Engineer: A glycine sits in a loop of our target, ribonuclease VapC from the Terrabacteria group, in a site it shares with arginines and a lysine. The binder is a nanobody, numbered sequentially along its chain.

Target: MIVLDADVIIAHFDASNVHHERAETLLTREIGEDFGANPLTLAEVLVVPARDNRLETVRTALRELEVQELPFPDDTAVKLAELRAATGLKMPDCCVLLTAEHCAARVASFDDRVIQAAITRNVEALSQ

Starting nanobody: QWQLVESGGGLVQAGGSLRLSCTASGFTFDDRDMGWYRQTAGNEREWVALILTTGSTFYADSVKGRFTISRDNAKNTVYLQMNSLKPEDTAVYYCTAEDLWSSTPDDEYWGQGTPVTVSS

Computed backbone of the complex, before any changes:
Amino acid sequence: MIVLDADVIIAHFDASNVHHERAETLLTREIGEDFGANPLTLAEVLVVPARDNRLETVRTALRELEVQELPFPDDTAVKLAELRAATGLKMPDCCVLLTAEHCAARVASFDDRVIQAAITRNVEALSQ
Amino acid sequence: QWQLVESGGGLVQAGGSLRLSCTASGFTFDDRDMGWYRQTAGNEREWVALILTTGSTFYADSVKGRFTISRDNAKNTVYLQMNSLKPEDTAVYYCTAEDLWSSTPDDEYWGQGTPVTVSS
């Protein structure tokens, strides 16, 4: 299981994104793994499509990538507060790391702070 | 209107020190986590340091033990003390003000940067 940060998913869907090729390489290499994301990460990916009336197009693309929606665990509020205090990450990034910890998954992100926090907490991280 | 103004950059020899400052206006400074990023030509901005509203500090591994971030809320100012500078620290340094919940792209809460050159 690989938990995807929003920046990886967004880069995959946008050919003009500076990280597009990086996301394509990562996702192609890991195609044999299950992909997942928490509901907040998926909402972040869908905000611009929703404004631009492309929501169904992007939802179909997420289904084709087989990204599973991974629910937050019990005591999420406490766990997010503890993660924030330990790492200094913004709340969306805390949600990503919490989901990876709960699912015993690897995390994929292009954010150096997320990667460093994951490694410090013994979560295997994919940055490329 | 939000403004972040960096200063204190310059040319320094390897092993030297610099102190960067960033003064904020147009928002409530006390409510923002403050950070430093740096960028070399042809590369993306790299995170350097973060100081929370609580005073807790976090650093990139490449600068731990050499750089110290601090803040003075009375002056609306964040500082980066850079010691034991290496040629690899050569970059434009940017100050940031972060929203706990924002994933906003970079430029809304960024300064114009202050260049640092470390010669060998």

Analyst: Every structure and outcome here is computed from a predicted interface, with nothing measured. Each design is compared with the best so far, the reference.

Engineer: Thr104, in the binder's CDR3, has no lasting contact with the target. Should Thr104Ser count as a gain of binding?

Analyst: Yes, a gain is predicted, and it becomes the reference. Ser104 has no steady partner either, but binder Ser103 now meets target Pro92, and binder Glu108 forms a salt bridge with target Lys90. Losing the methyl group may let the loop settle differently.

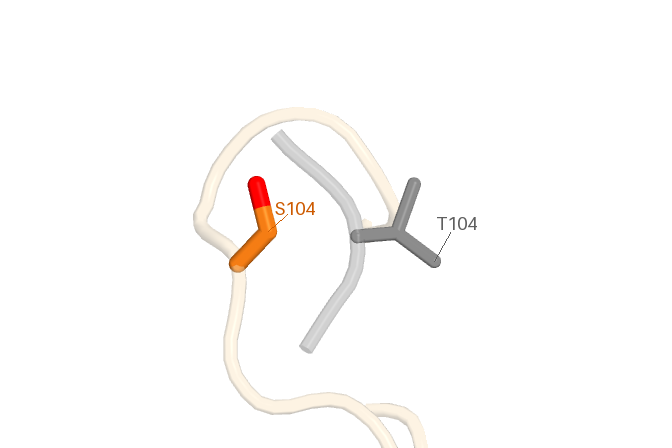
Thr104Ser, with the old side chain gray and the new one orange; target residues, blue in other close-ups, are too distant to draw. Only one of the repeated predictions is pictured each time, with dashes for its possible hydrogen bonds; some don't hold up in repeat predictions, and the text doesn't count them.

Engineer: Leu100 in CDR3 lies against target Arg84 and Met91, with a backbone hydrogen bond to the latter. Is binding stronger or weaker with Leu100Glu?

Analyst: Stronger in the prediction, so it is carried forward. Glu100 keeps those contacts and adds a salt bridge to Arg84, while several contacts elsewhere come and go. This charged neighborhood may suit glutamate better than a bulky hydrocarbon.

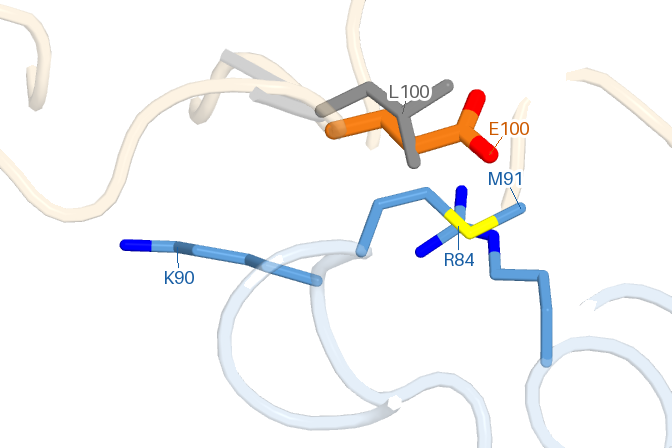
Leu100Glu with target Arg84, Lys90 and Met91.

Engineer: Asp99 in CDR3 only grazes target Lys90. How would you characterize Asp99Lys?

Analyst: As neutral for predicted binding, so the reference stands. Lys99 is just as marginal, though binder Ser103 loses its hydrogen bond to target Glu44. The side chain is probably too little engaged for its charge to matter.

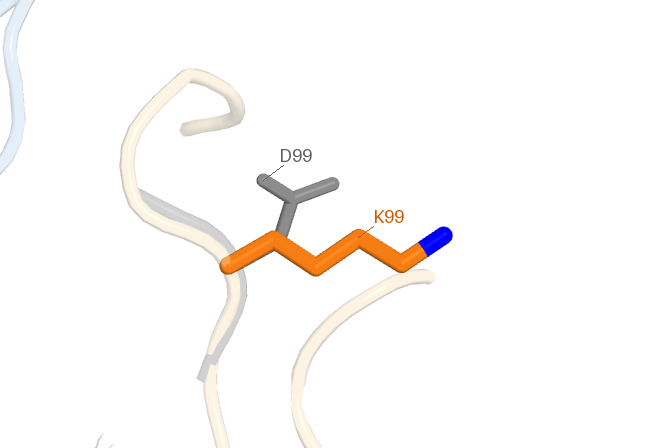
Asp99Lys, with no target residue near enough to draw.

Engineer: Phe58 in CDR2 covers target Ala86, Thr87 and Gly88. Would Phe58Leu tighten or loosen the grip?

Analyst: Loosen it greatly, as modelled, and Phe58 stays. Leucine reaches only Thr87, and binder Trp47 loses a backbone hydrogen bond to target Asp112. A broad ring seems to cover this helix end better than a short branched chain.

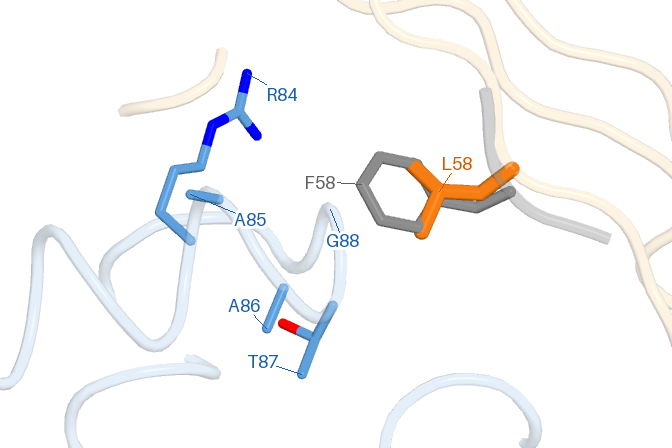
Phe58Leu beside target Arg84 through Gly88.

Engineer: How does binding shift, if at all, when Phe58Arg replaces that same ring?

Analyst: It shifts downward in the prediction, so we keep the reference. Arginine hydrogen-bonds to the backbone of target Ala85, Ala86 and Thr87, but rests only against Thr87. Those polar bonds apparently fail to repay the lost packing.

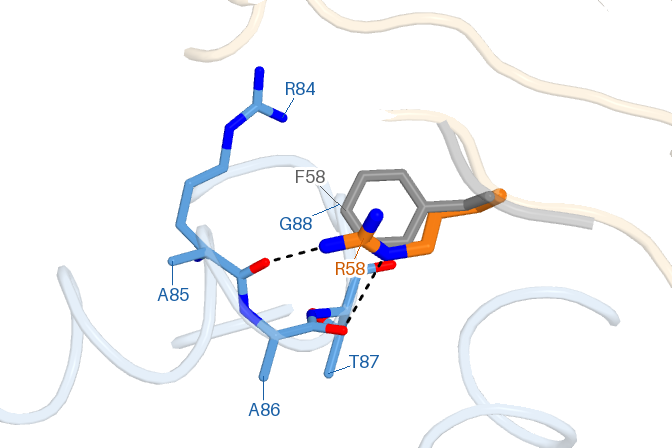
Phe58Arg beside target Arg84 through Gly88.

Engineer: Glu98 in CDR3 leans on target Lys90 and forms a salt bridge with target Arg113. Is Glu98Trp a gain-of-binding substitution?

Analyst: No, a large loss is predicted, and it is dropped. The modelled placement is too uncertain to describe new contacts. Removing Arg113's charge partner while inserting a bulky ring is a plausible cause.

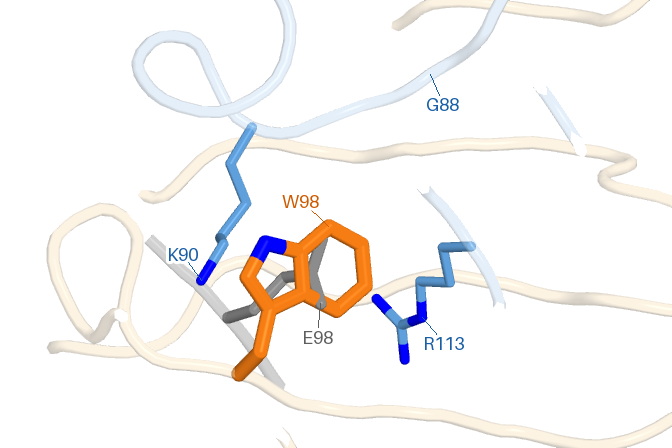
Glu98Trp with target Gly88, Lys90 and Arg113.

Engineer: Leu52 in CDR2 sits against target Arg84 and Gly88. Stronger or weaker with Leu52Asn?

Analyst: Neither; predicted binding is about equal, and leucine stays. Asparagine merely brushes Arg84, while the binder gains hydrogen bonds elsewhere, to target His19 and Gln116. Either the leucine contributes little or those bonds offset its loss.

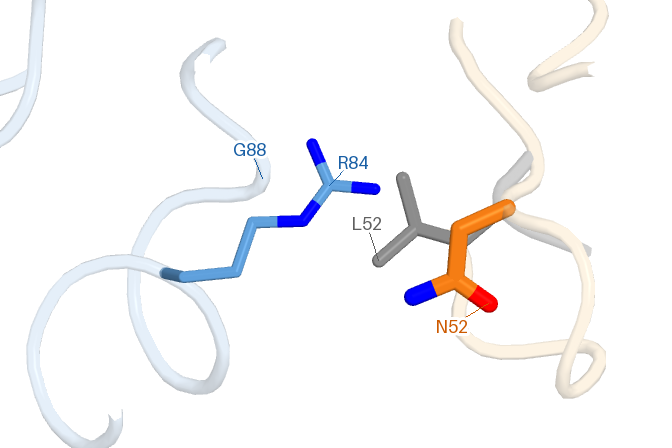
Leu52Asn with target Arg84 and Gly88.

Engineer: Glu108 in CDR3 has that salt bridge to target Lys90. What is the effect of Glu108Asp?

Analyst: Favorable: predicted binding improves, and this design becomes the reference. Asp108 keeps the bridge. Binder Glu44 gains a hydrogen bond to target His19, and binder Tyr59 and Asp61 gain backbone bonds to target Gln116. Meanwhile binder Trp47 loses its bond to target Asp112, and binder Leu52 leaves target Arg84. The shorter acid may seat the whole nanobody a little differently.

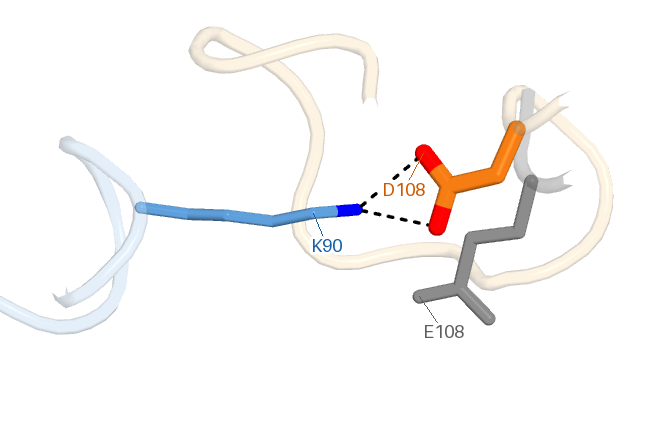
Glu108Asp with target Lys90.

Engineer: Asp33 in CDR1 forms a salt bridge with target Arg84. Would Asp33Trp tighten the hold or loosen it?

Analyst: It is expected to loosen it sharply, so Asp33 remains. Tryptophan touches target Arg84, Gly88, Leu89 and Lys90, but the bridge is gone. Among other shifts, binder Tyr37 loses its hydrogen bond to target Arg113, and binder Leu50 comes off Gly88. The ring probably crowds its neighbors as well as removing a useful charge.

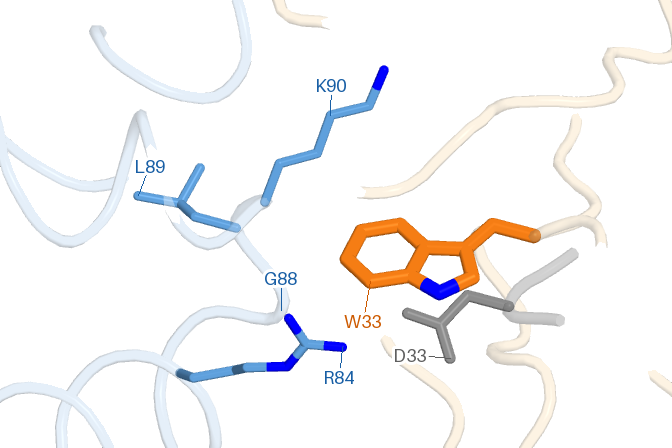
Asp33Trp with target Arg84, Gly88, Leu89 and Lys90.

Engineer: Trp101 in CDR3 rests on target Met91. Which way, if any, does binding move with Trp101Ile?

Analyst: Downward, as computed, and the reference is unchanged. Isoleucine loses Met91 and only skims target Pro92. It likely lacks the reach and flat face to lie against the methionine.

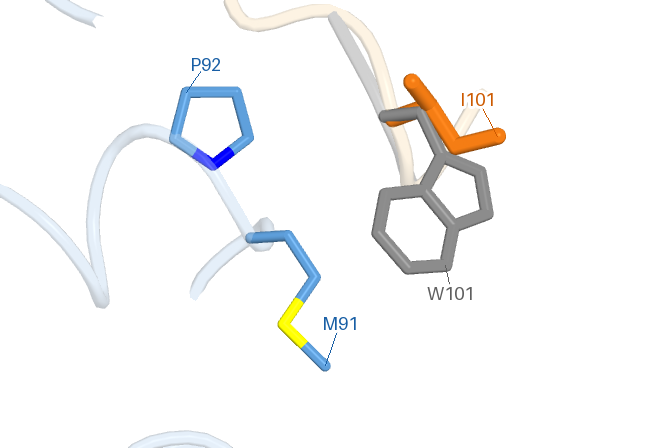
Trp101Ile with target Met91 and Pro92.

Engineer: At that same contact with target Met91, should Trp101Phe be considered a gain?

Analyst: No, it is predicted to be neutral, so tryptophan stays. Phenylalanine preserves the Met91 contact, suggesting that a single aromatic ring is enough.

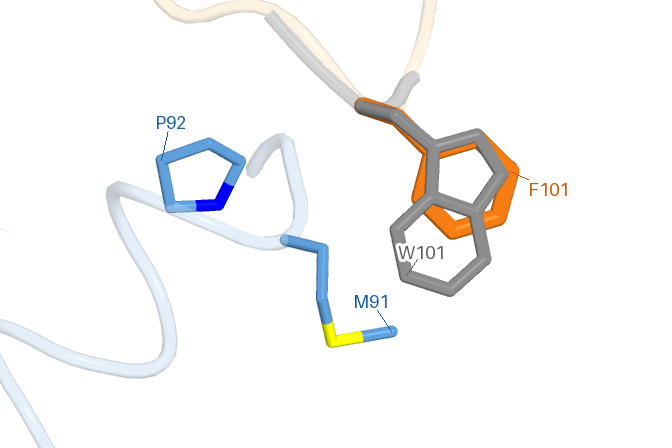
Trp101Phe with target Met91 and Pro92.

Engineer: Back to binder Glu98, which touches target Lys90 and pairs with target Arg113. Does Glu98Arg make binding stronger or weaker?

Analyst: Far weaker, by prediction, and it is set aside. Arg98 still touches Lys90 and hydrogen-bonds to the backbone of target Gly88, but it puts positive charge near target Arg84 and Arg113. Repulsion probably takes the place of attraction.

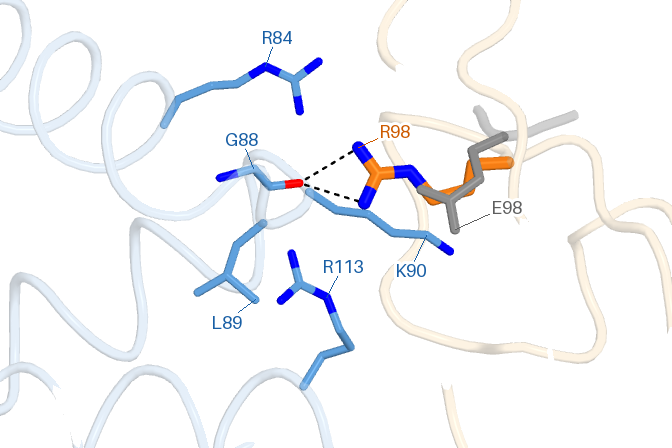
Glu98Arg with target Arg84, Gly88, Leu89, Lys90 and Arg113.

Engineer: Binder Glu100 lies along target Arg84, forms a salt bridge with it, and bonds backbone to backbone with target Met91. How would you describe Glu100Ala?

Analyst: Neutral: computed binding is essentially unaltered, and Glu100 is retained. Alanine keeps only the backbone bond. The salt bridge therefore looks dispensable, and the earlier gain may owe as much to removing leucine as to adding charge.

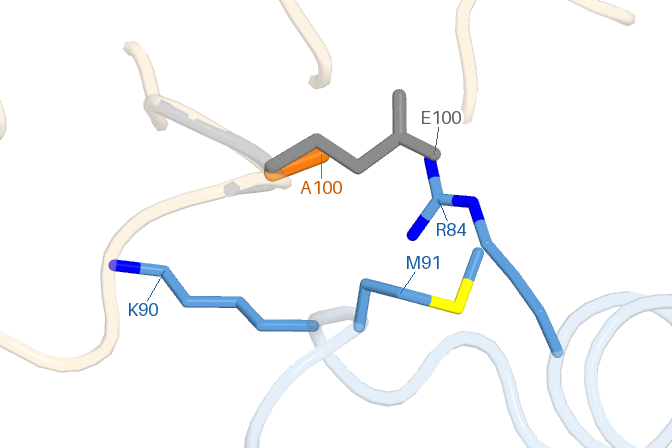
Glu100Ala with target Arg84, Lys90 and Met91.

Engineer: Ser102 in CDR3 makes a backbone hydrogen bond to target Lys90. Does Ser102Tyr tighten or loosen the grip?

Analyst: It loosens the modelled grip, so serine stays. The backbone bond survives, and binder Glu100 even gains contact with target Met91. The contacts don't explain this loss.

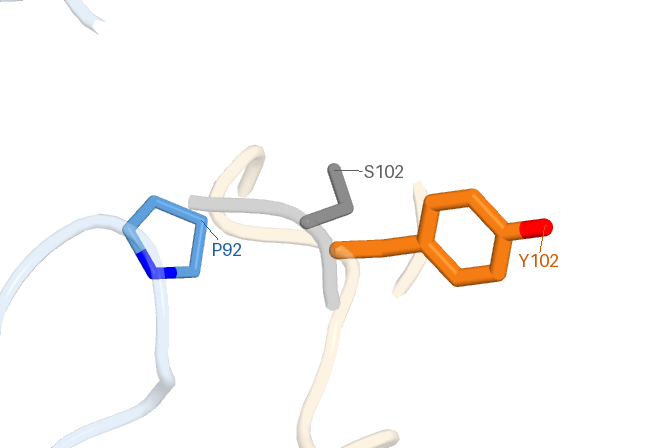
Ser102Tyr with target Pro92.

Engineer: Leu50 in CDR2 nestles against target Gly88. Can you tell me how binding shifts, if at all, with Leu50Asp?

Analyst: Steeply downward in the prediction, and the reference holds. No reliable arrangement of the complex emerges, so the new contacts are unknown. Glycine offers no countercharge, and burying an acid against it is probably costly even on a basic surface.

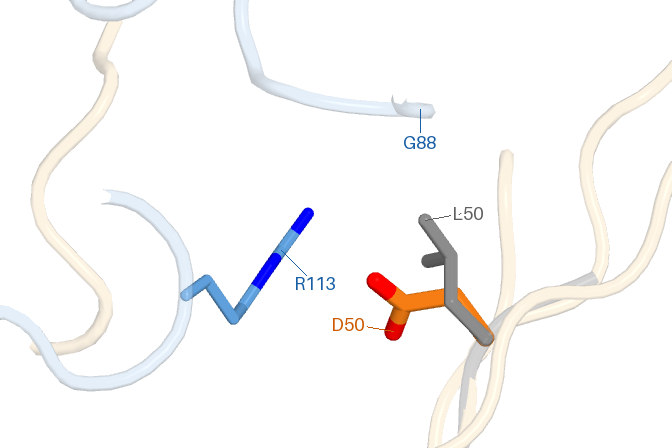
Leu50Asp laid onto the earlier design's pose, with target Gly88 and Arg113.

Engineer: Binder Phe58 still spans target Ala86, Thr87 and Gly88. Does Phe58Tyr gain binding?

Analyst: No, predicted binding is about level, and phenylalanine remains. Tyrosine keeps those contacts, reaches target Ala85 and hydrogen-bonds to its backbone, while binder Leu52 slips off Gly88. Taken with leucine and arginine, this suggests that the ring is what counts.

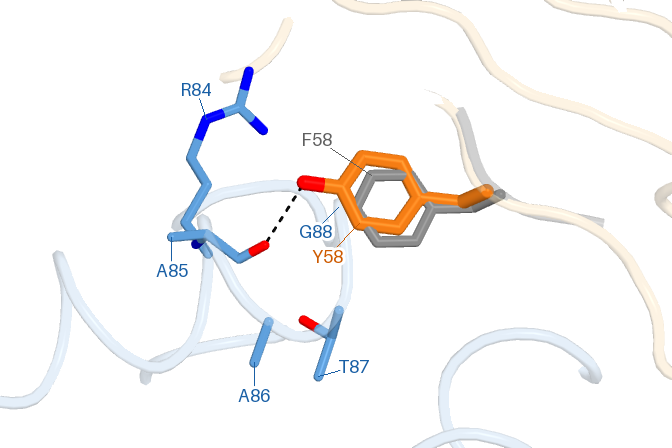
Phe58Tyr beside target Arg84 through Gly88.

Engineer: Which design ranks best overall?

Analyst: The one carrying Thr104Ser, Leu100Glu and Glu108Asp. It is predicted to bind far better than the start, and its interface is modelled with confidence.

Its sequence: QWQLVESGGGLVQAGGSLRLSCTASGFTFDDRDMGWYRQTAGNEREWVALILTTGSTFYADSVKGRFTISRDNAKNTVYLQMNSLKPEDTAVYYCTAEDEWSSSPDDDYWGQGTPVTVSS

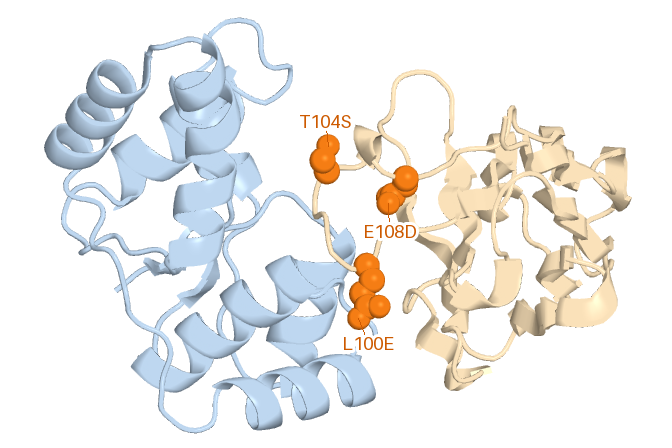
The whole final complex, target pale blue and binder pale orange, with the side chains changed by Thr104Ser, Leu100Glu and Glu108Asp as orange spheres.

Engineer: So what does this target want from a binder?

Analyst: The predictions favor acids placed against its basic residues: binder Asp33 at target Arg84, Glu98 at target Arg113, and Asp108, in preference to glutamate, at target Lys90. They also favor nonpolar cover, with binder Leu50 on target Gly88, phenylalanine or tyrosine at binder position 58 over target Ala86 to Gly88, and tryptophan or phenylalanine at binder position 101 on target Met91.

Elsewhere in the binder, position 100 bonds through its backbone and does well with glutamate or alanine. Serine is preferred to tyrosine at 102 and to threonine at 104, while 52 tolerates asparagine and 99 tolerates lysine. The predictions argue against trading the acids at 33 or 98 for bulk, putting positive charge at 98, placing an acid at 50, or giving up the rings at 58 and 101.